# Designing a nanobody against a thioesterase domain-containing protein

The target, a thioesterase domain-containing protein from Actinomycetes: MTQNIMDAARINLVSVSPTEASATMPVEGNTQPFGVLHGGATALLLETVGSYAAHAHAQLSGCVAVGTELSVSHLRSVRKGTVHAFAQAQHTGKSSAVYVITVRDDTERIIATGRLTCRILEAPAQS

The starting nanobody (both chains are numbered sequentially): EVQLVESGGGVVQPGGSLRLSCAASGSTFSPHLAAWYRQAPGKQRELVALIFSDGIPDSADSVKGRFTISRVNAKDTVYLQMNSLRPEDTALYYCYMEFLDGSRFLEYWGQGTLVTVSS

Structure prediction before any mutation:
Amino acid sequence: MTQNIMDAARINLVSVSPTEASATMPVEGNTQPFGVLHGGATALLLETVGSYAAHAHAQLSGCVAVGTELSVSHLRSVRKGTVHAFAQAQHTGKSSAVYVITVRDDTERIIATGRLTCRILEAPAQS
Amino acid sequence: EVQLVESGGGVVQPGGSLRLSCAASGSTFSPHLAAWYRQAPGKQRELVALIFSDGIPDSADSVKGRFTISRVNAKDTVYLQMNSLRPEDTALYYCYMEFLDGSRFLEYWGQGTLVTVSS
């Protein structure tokens, strides 16, 4: 079993589909040295939830999805609790998919927003 | 431990219908994805139909309009309705389910149920 960064960050998938996906991540263990959720950890969460939605979309045609661009705007800091990411499809095509992702804290305030662009590629028979 | 048990396979004439069932045991959660795959002799296993927890079914192009996957939200059971069967649909049909576990998918396969369409 290969360890991965999503396990290290303790990202928990809540739902996954071609049109929507959601996940949570604790702030504890993902902070930068001054005790605020690391912006890179938040970006990891956005990439992860968007990538799982894109993968679900690719499964419909036996393909794989590869992230090609991630943009993130960090809007509020958070020091404790859990952050909640929600990805919603903006475009799901044969060769590309685009997801908009919003991350909220436990009080439902938006702490980050972004988008993930993916390319949809032919998969080997064993994907 | 989750176990998937398929049923409903058999021998039918071309143009006939069959309904396959897949029951999951040992799970306290519904799968986020359920699917049917098939493997004909000498061929690779191929996706036939899938359905995510949103309930929207999708079928492979080769069976679109003839095969429909469905699931009942209150049960861990998934069906494949196969209509207008053709000899090329002859294959071993496998149930497949994915469950969410943290950042991972837990994948389960059934043993398969044989469908034979004889001309």

All structures and effects on binding described here are computational predictions, not measurements.

## 1. L100I

With L100I, in the binder's CDR3, predicted binding is essentially unchanged. Isoleucine packs against target strand residues L13 and S15 just as leucine does, so moving the side chain's branch point seems to matter little. Binder F105 picks up contacts with target L13 and V16, to no clear benefit. The starting sequence remains the working design.

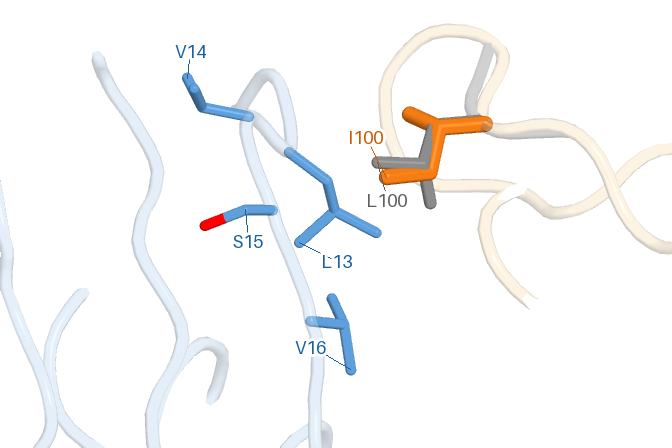
Binder edit L100I beside target L13 to V16, with the old side chain gray, the new one orange and target residues blue. Throughout, dashed lines are the polar contacts of just the one model drawn; the text counts only contacts that most of the models share.

## 2. D58R

The CDR2 edit D58R is predicted to boost binding. Aspartate rests against target L60 alone, whereas arginine also reaches target P18. No salt bridge appears, so the longer side chain may simply suit this nonpolar patch better than a short carboxylate does. This mutant becomes the working design.

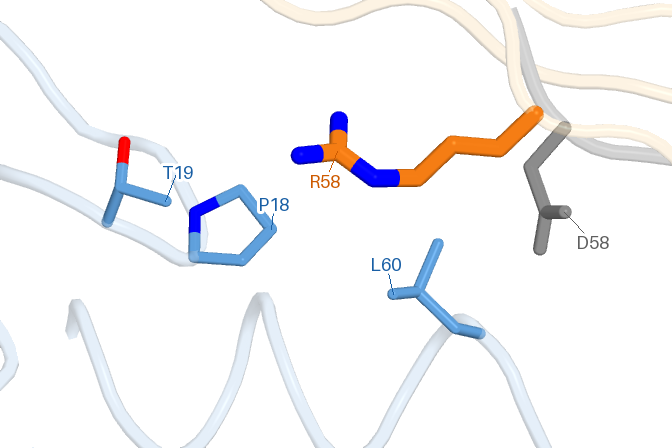
Binder edit D58R with target P18, T19 and L60.

## 3. H32S/I56S

H32S/I56S is predicted to bind better. In CDR1, serine only grazes target V16, which histidine packed against. In CDR2, S56 settles against target P18 and L60, where isoleucine had no stable contact.

Nearby, binder F52 gains target Q59 and L60, and binder D54 hydrogen-bonds to the backbone of target T19. Binder L50 loses target L60, and binder R58 loses target P18. Smaller side chains may let CDR2 seat differently, though neither edit can be credited alone. Both are carried forward.

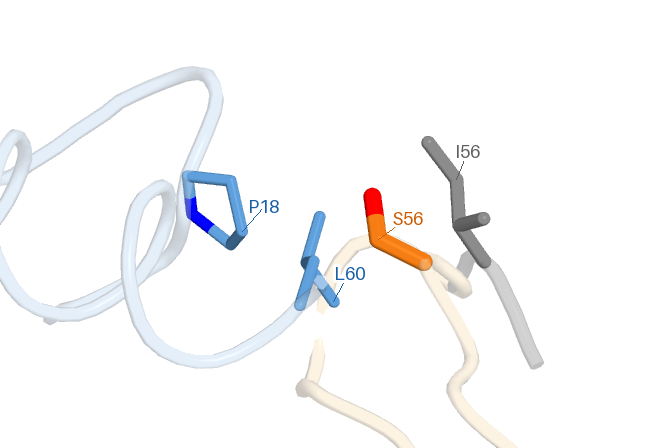
Binder edit I56S near target P18 and L60, with the old binder laid onto the new pose.

## 4. P57E/L100P/D101F

P57E/L100P/D101F is expected to enhance affinity. Position 57 in CDR2 only brushes target L60 before and after, and position 101 in CDR3 has no lasting contact. L100 spans target L13 to V16 in the working design, while proline keeps only L13 and V14.

The new contacts lie elsewhere: binder S32 packs on target V16, binder D54 packs on target T19, and binder S103 forms a backbone-to-backbone hydrogen bond with target I11. That suggests an indirect effect on loop shape. All three edits enter the working design.

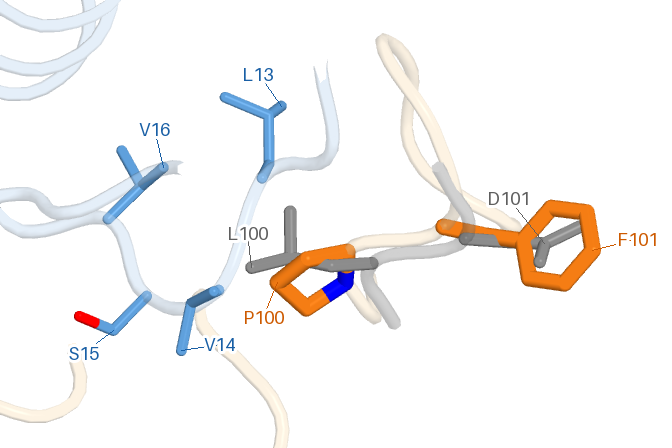
Binder edits L100P and D101F with target L13 to V16.

## 5. F52Y/D54T/G102W

F52Y/D54T/G102W is predicted to diminish binding sharply. In CDR2, tyrosine keeps most of phenylalanine's packing and hydrogen-bonds to target Q59. Threonine still touches target S17 but lacks aspartate's hydrogen bonds to S17 and T19. In CDR3, tryptophan retains the backbone bond to target L13 and adds contacts along target R10 to N12.

Meanwhile, binder S32 loses target V16, binder F105 loses target L13, and binder S103 loses its bond to target I11. Lost polar anchoring and a crowded CDR3 are both plausible causes. The working design stays as it is.

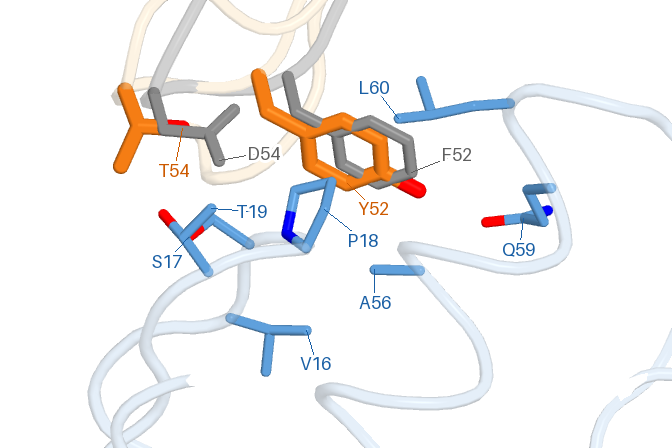
Binder edits F52Y and D54T among target V16 to T19, A56, Q59 and L60.

## 6. E57W/P100L

Predicted binding is about the same with E57W/P100L. Tryptophan, like glutamate, hardly reaches target L60. Leucine at 100 recovers target S15 and V16, while binder S32 slips off V16. Since restoring leucine has no evident cost here, proline alone probably does not explain the gain in mutant 4. Neither edit is kept.

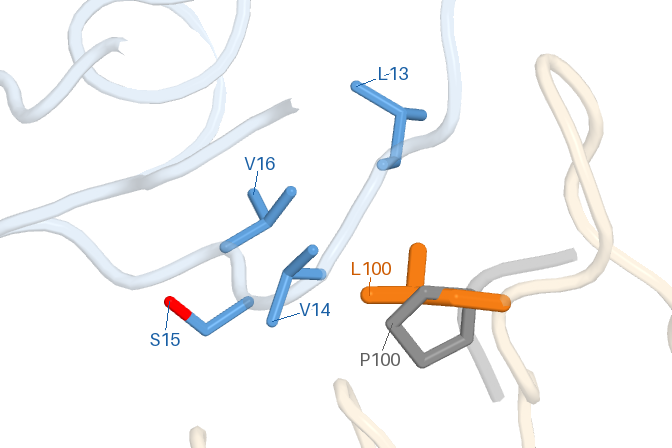
Binder edit P100L along target L13 to V16.

## 7. S32P/F105L

S32P/F105L leaves predicted binding roughly unchanged. Proline takes over serine's packing on target V16. In CDR3, leucine holds target L13 and Y52 but falls short of V16, which phenylalanine reaches, and binder P100 loses target V14. A smaller hydrophobic residue seems adequate at 105, at least in this pairing. The working design keeps S32 and F105.

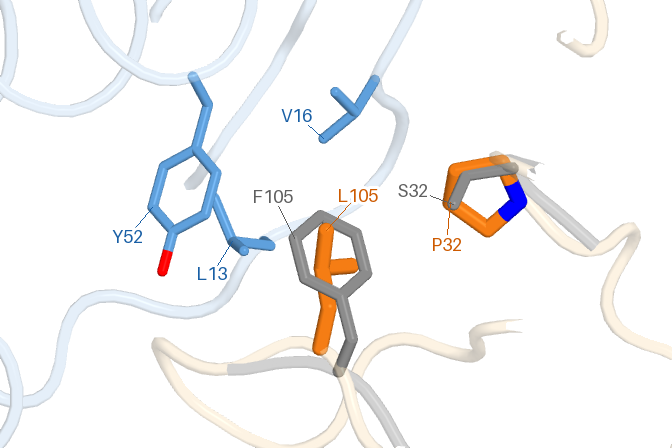
Binder edits F105L and S32P with target L13, V16 and Y52.

## 8. L33F/R58S

L33F/R58S is predicted to bind about as well as the working design. Either residue at CDR1 position 33 only skims target Q59. R58, as now posed, packs on target L60 and hydrogen-bonds to the backbone of target Q59. Serine keeps the packing and bonds to the L60 backbone instead, so a positive charge appears dispensable here. The edits are not adopted.

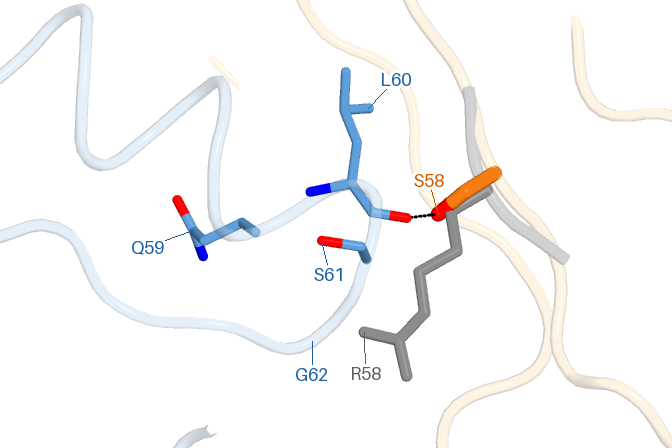
Binder edit R58S beside target Q59 to G62.

## 9. F52Y/E57R/R58Y

The CDR2 mutant F52Y/E57R/R58Y is expected to reduce affinity. Tyrosine at binder position 52 keeps target S17, P18, A56 and L60 but loses Q59, and position 57 stays peripheral. Binder Y58 packs on target L60 without arginine's bond to the Q59 backbone.

Both mutants containing F52Y fare worse, hinting that a hydroxyl fits this site poorly, though accompanying edits could be responsible. The working design is retained.

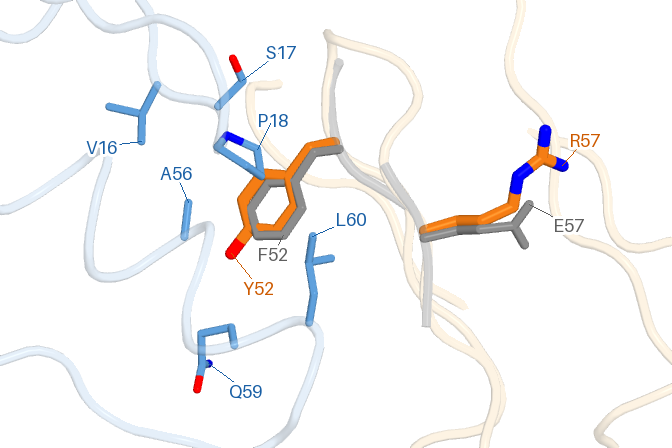
Binder edits F52Y and E57R with target V16 to P18, A56, Q59 and L60.

## 10. A34V/S56T/R58K

For A34V/S56T/R58K, predicted binding is reduced. CDR1 position 34 makes no consistent target contact with either residue, and threonine at 56 preserves the packing on target P18 and L60. Lysine keeps arginine's charge and its contact with target L60, but not the bond to the Q59 backbone.

Binder S32, F52 and S103 also lose their links to target V16, Q59 and I11, respectively. Even conservative edits may together shift the fit across all the loops. None is carried forward.

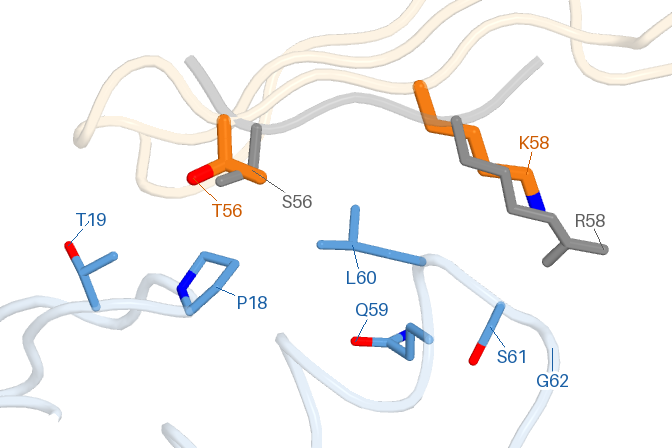
Binder edits R58K and S56T near target P18, T19 and Q59 to G62.

## 11. S103L

S103L, in CDR3, is predicted to bind worse. Serine packs on target M6, hydrogen-bonds to target D7, and uses its backbone to bond with target I11 and Y52. Leucine packs against all of these residues but keeps only the bond to Y52.

This single edit suggests that extra hydrophobic contact cannot repay the lost hydrogen bonds, especially beside the charged D7. Serine stays in the working design.

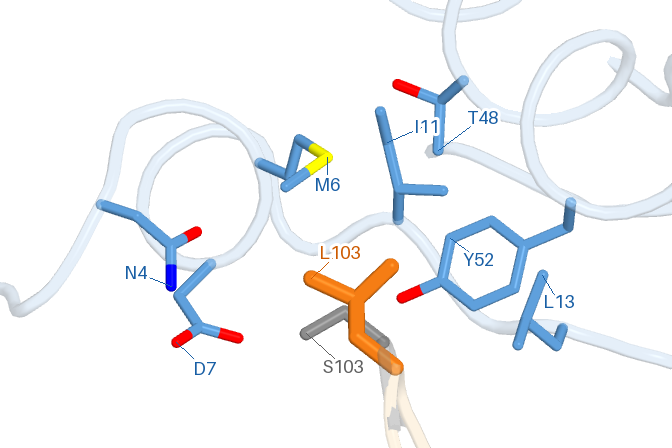
Binder edit S103L surrounded by target N4, M6, D7, I11, L13, T48 and Y52.

## 12. G102L

Predicted binding is little changed by G102L. This CDR3 position hydrogen-bonds to target L13 backbone to backbone, which leucine does just as glycine does. The added side chain finds no new packing, which probably explains why it brings no gain. The working design keeps glycine.

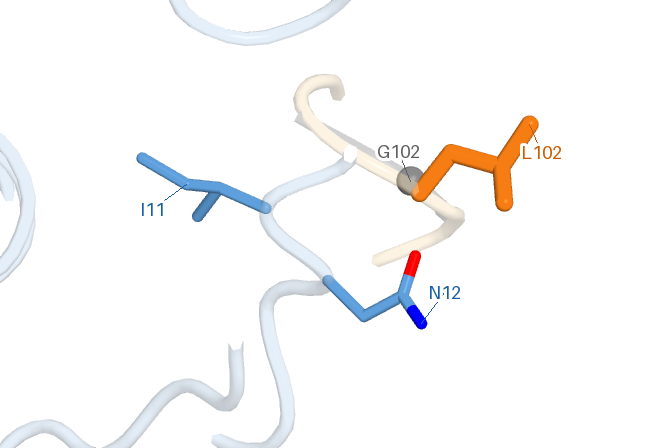
Binder edit G102L next to target I11 and N12.

## 13. R58T/F105P

R58T/F105P is predicted to diminish binding. Threonine packs on target L60 and moves the hydrogen bond from the Q59 backbone to that of L60. Proline keeps target L13 and Y52 but loses V16, while binder P100 and S103 add packing on target S15 and D7, respectively.

Serine at 58 and leucine at 105 make much the same contacts without penalty, so contacts do not explain this result. Proline's constraint on the CDR3 backbone is one possibility. Both edits are dropped.

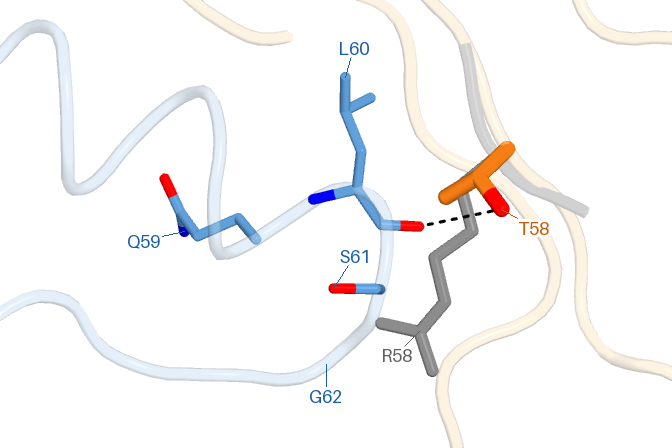
Binder edit R58T with target Q59 to G62.

## 14. S32D/S53V/D54L

S32D/S53V/D54L is predicted to bind far worse, and its placement on the target is too uncertain to read contacts from. In the working design, S32 packs on target V16, S53 in CDR2 lightly touches target V16 and S17, and D54 hydrogen-bonds to target S17 and T19.

Leucine's side chain cannot make those bonds, and aspartate at 32 would put a charge beside a nonpolar valine. Either could contribute. The working design stands.

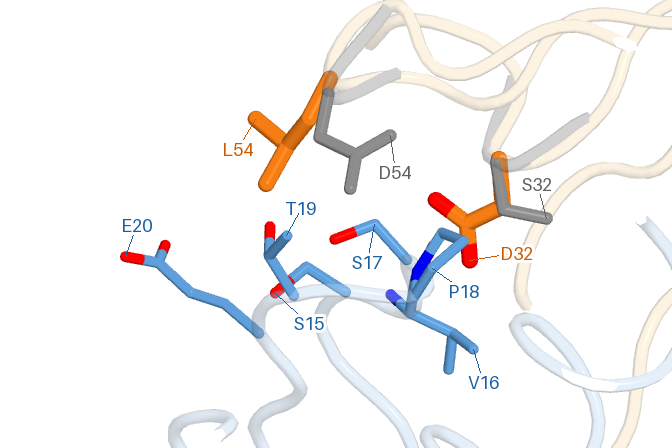
Binder edits D54L and S32D near target S15 to E20, with the mutant laid onto the earlier design's pose.

## 15. S53D/G102M/S103G

S53D/G102M/S103G is expected to reduce affinity. Position 53 remains at the fringe of target V16 and S17, and methionine at 102 preserves the backbone bond to target L13. Glycine at 103 keeps the backbone bonds to target I11 and Y52 but loses the M6 packing and the hydrogen bond to D7.

As with S103L, the missing D7 bond is a likely cause, although it is not isolated here. These edits are not kept.

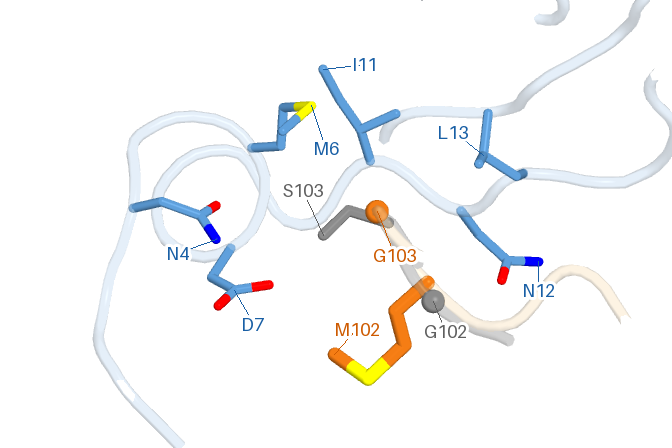
Binder edits S103G and G102M with target N4, M6, D7 and I11 to L13.

## What this target wants from a binder

The best design overall is mutant 4, which carries H32S/I56S/P57E/D58R/L100P/D101F and is predicted to bind far better than the start, with a confidently modelled interface.

Its sequence: EVQLVESGGGVVQPGGSLRLSCAASGSTFSPSLAAWYRQAPGKQRELVALIFSDGSERSADSVKGRFTISRVNAKDTVYLQMNSLRPEDTALYYCYMEFPFGSRFLEYWGQGTLVTVSS

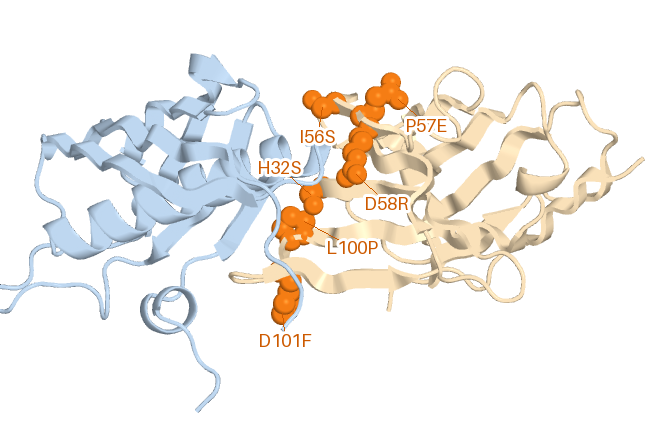
The final complex, with the target pale blue, the binder pale orange and side chains that differ from the start as orange spheres.

In CDR2, the predictions favor phenylalanine at 52 against target S17, P18, A56, Q59 and L60, with a small serine at 56 beside P18 and L60. Aspartate at 54 supplies hydrogen bonds to target S17 and T19, and both mutants replacing it fare far worse, albeit with other edits. At 58, arginine outperforms aspartate, and serine also appears acceptable.

In CDR3, they favor serine at 103 for its bond to target D7, which also forms a salt bridge with binder R104, a residue never varied. The backbones of binder 102 and 103 pair with target L13 and I11. Position 105 suits phenylalanine or leucine against target L13 and Y52, while 100 tolerates several nonpolar residues. In CDR1, serine or proline at 32 can cover target V16.

Above all, the predictions argue against trading the hydrogen bonds at 54 and 103 for hydrophobic bulk. Aspartate at 32, tyrosine at 52, tryptophan at 102 and proline at 105 also deserve caution, though each appears only in combined edits.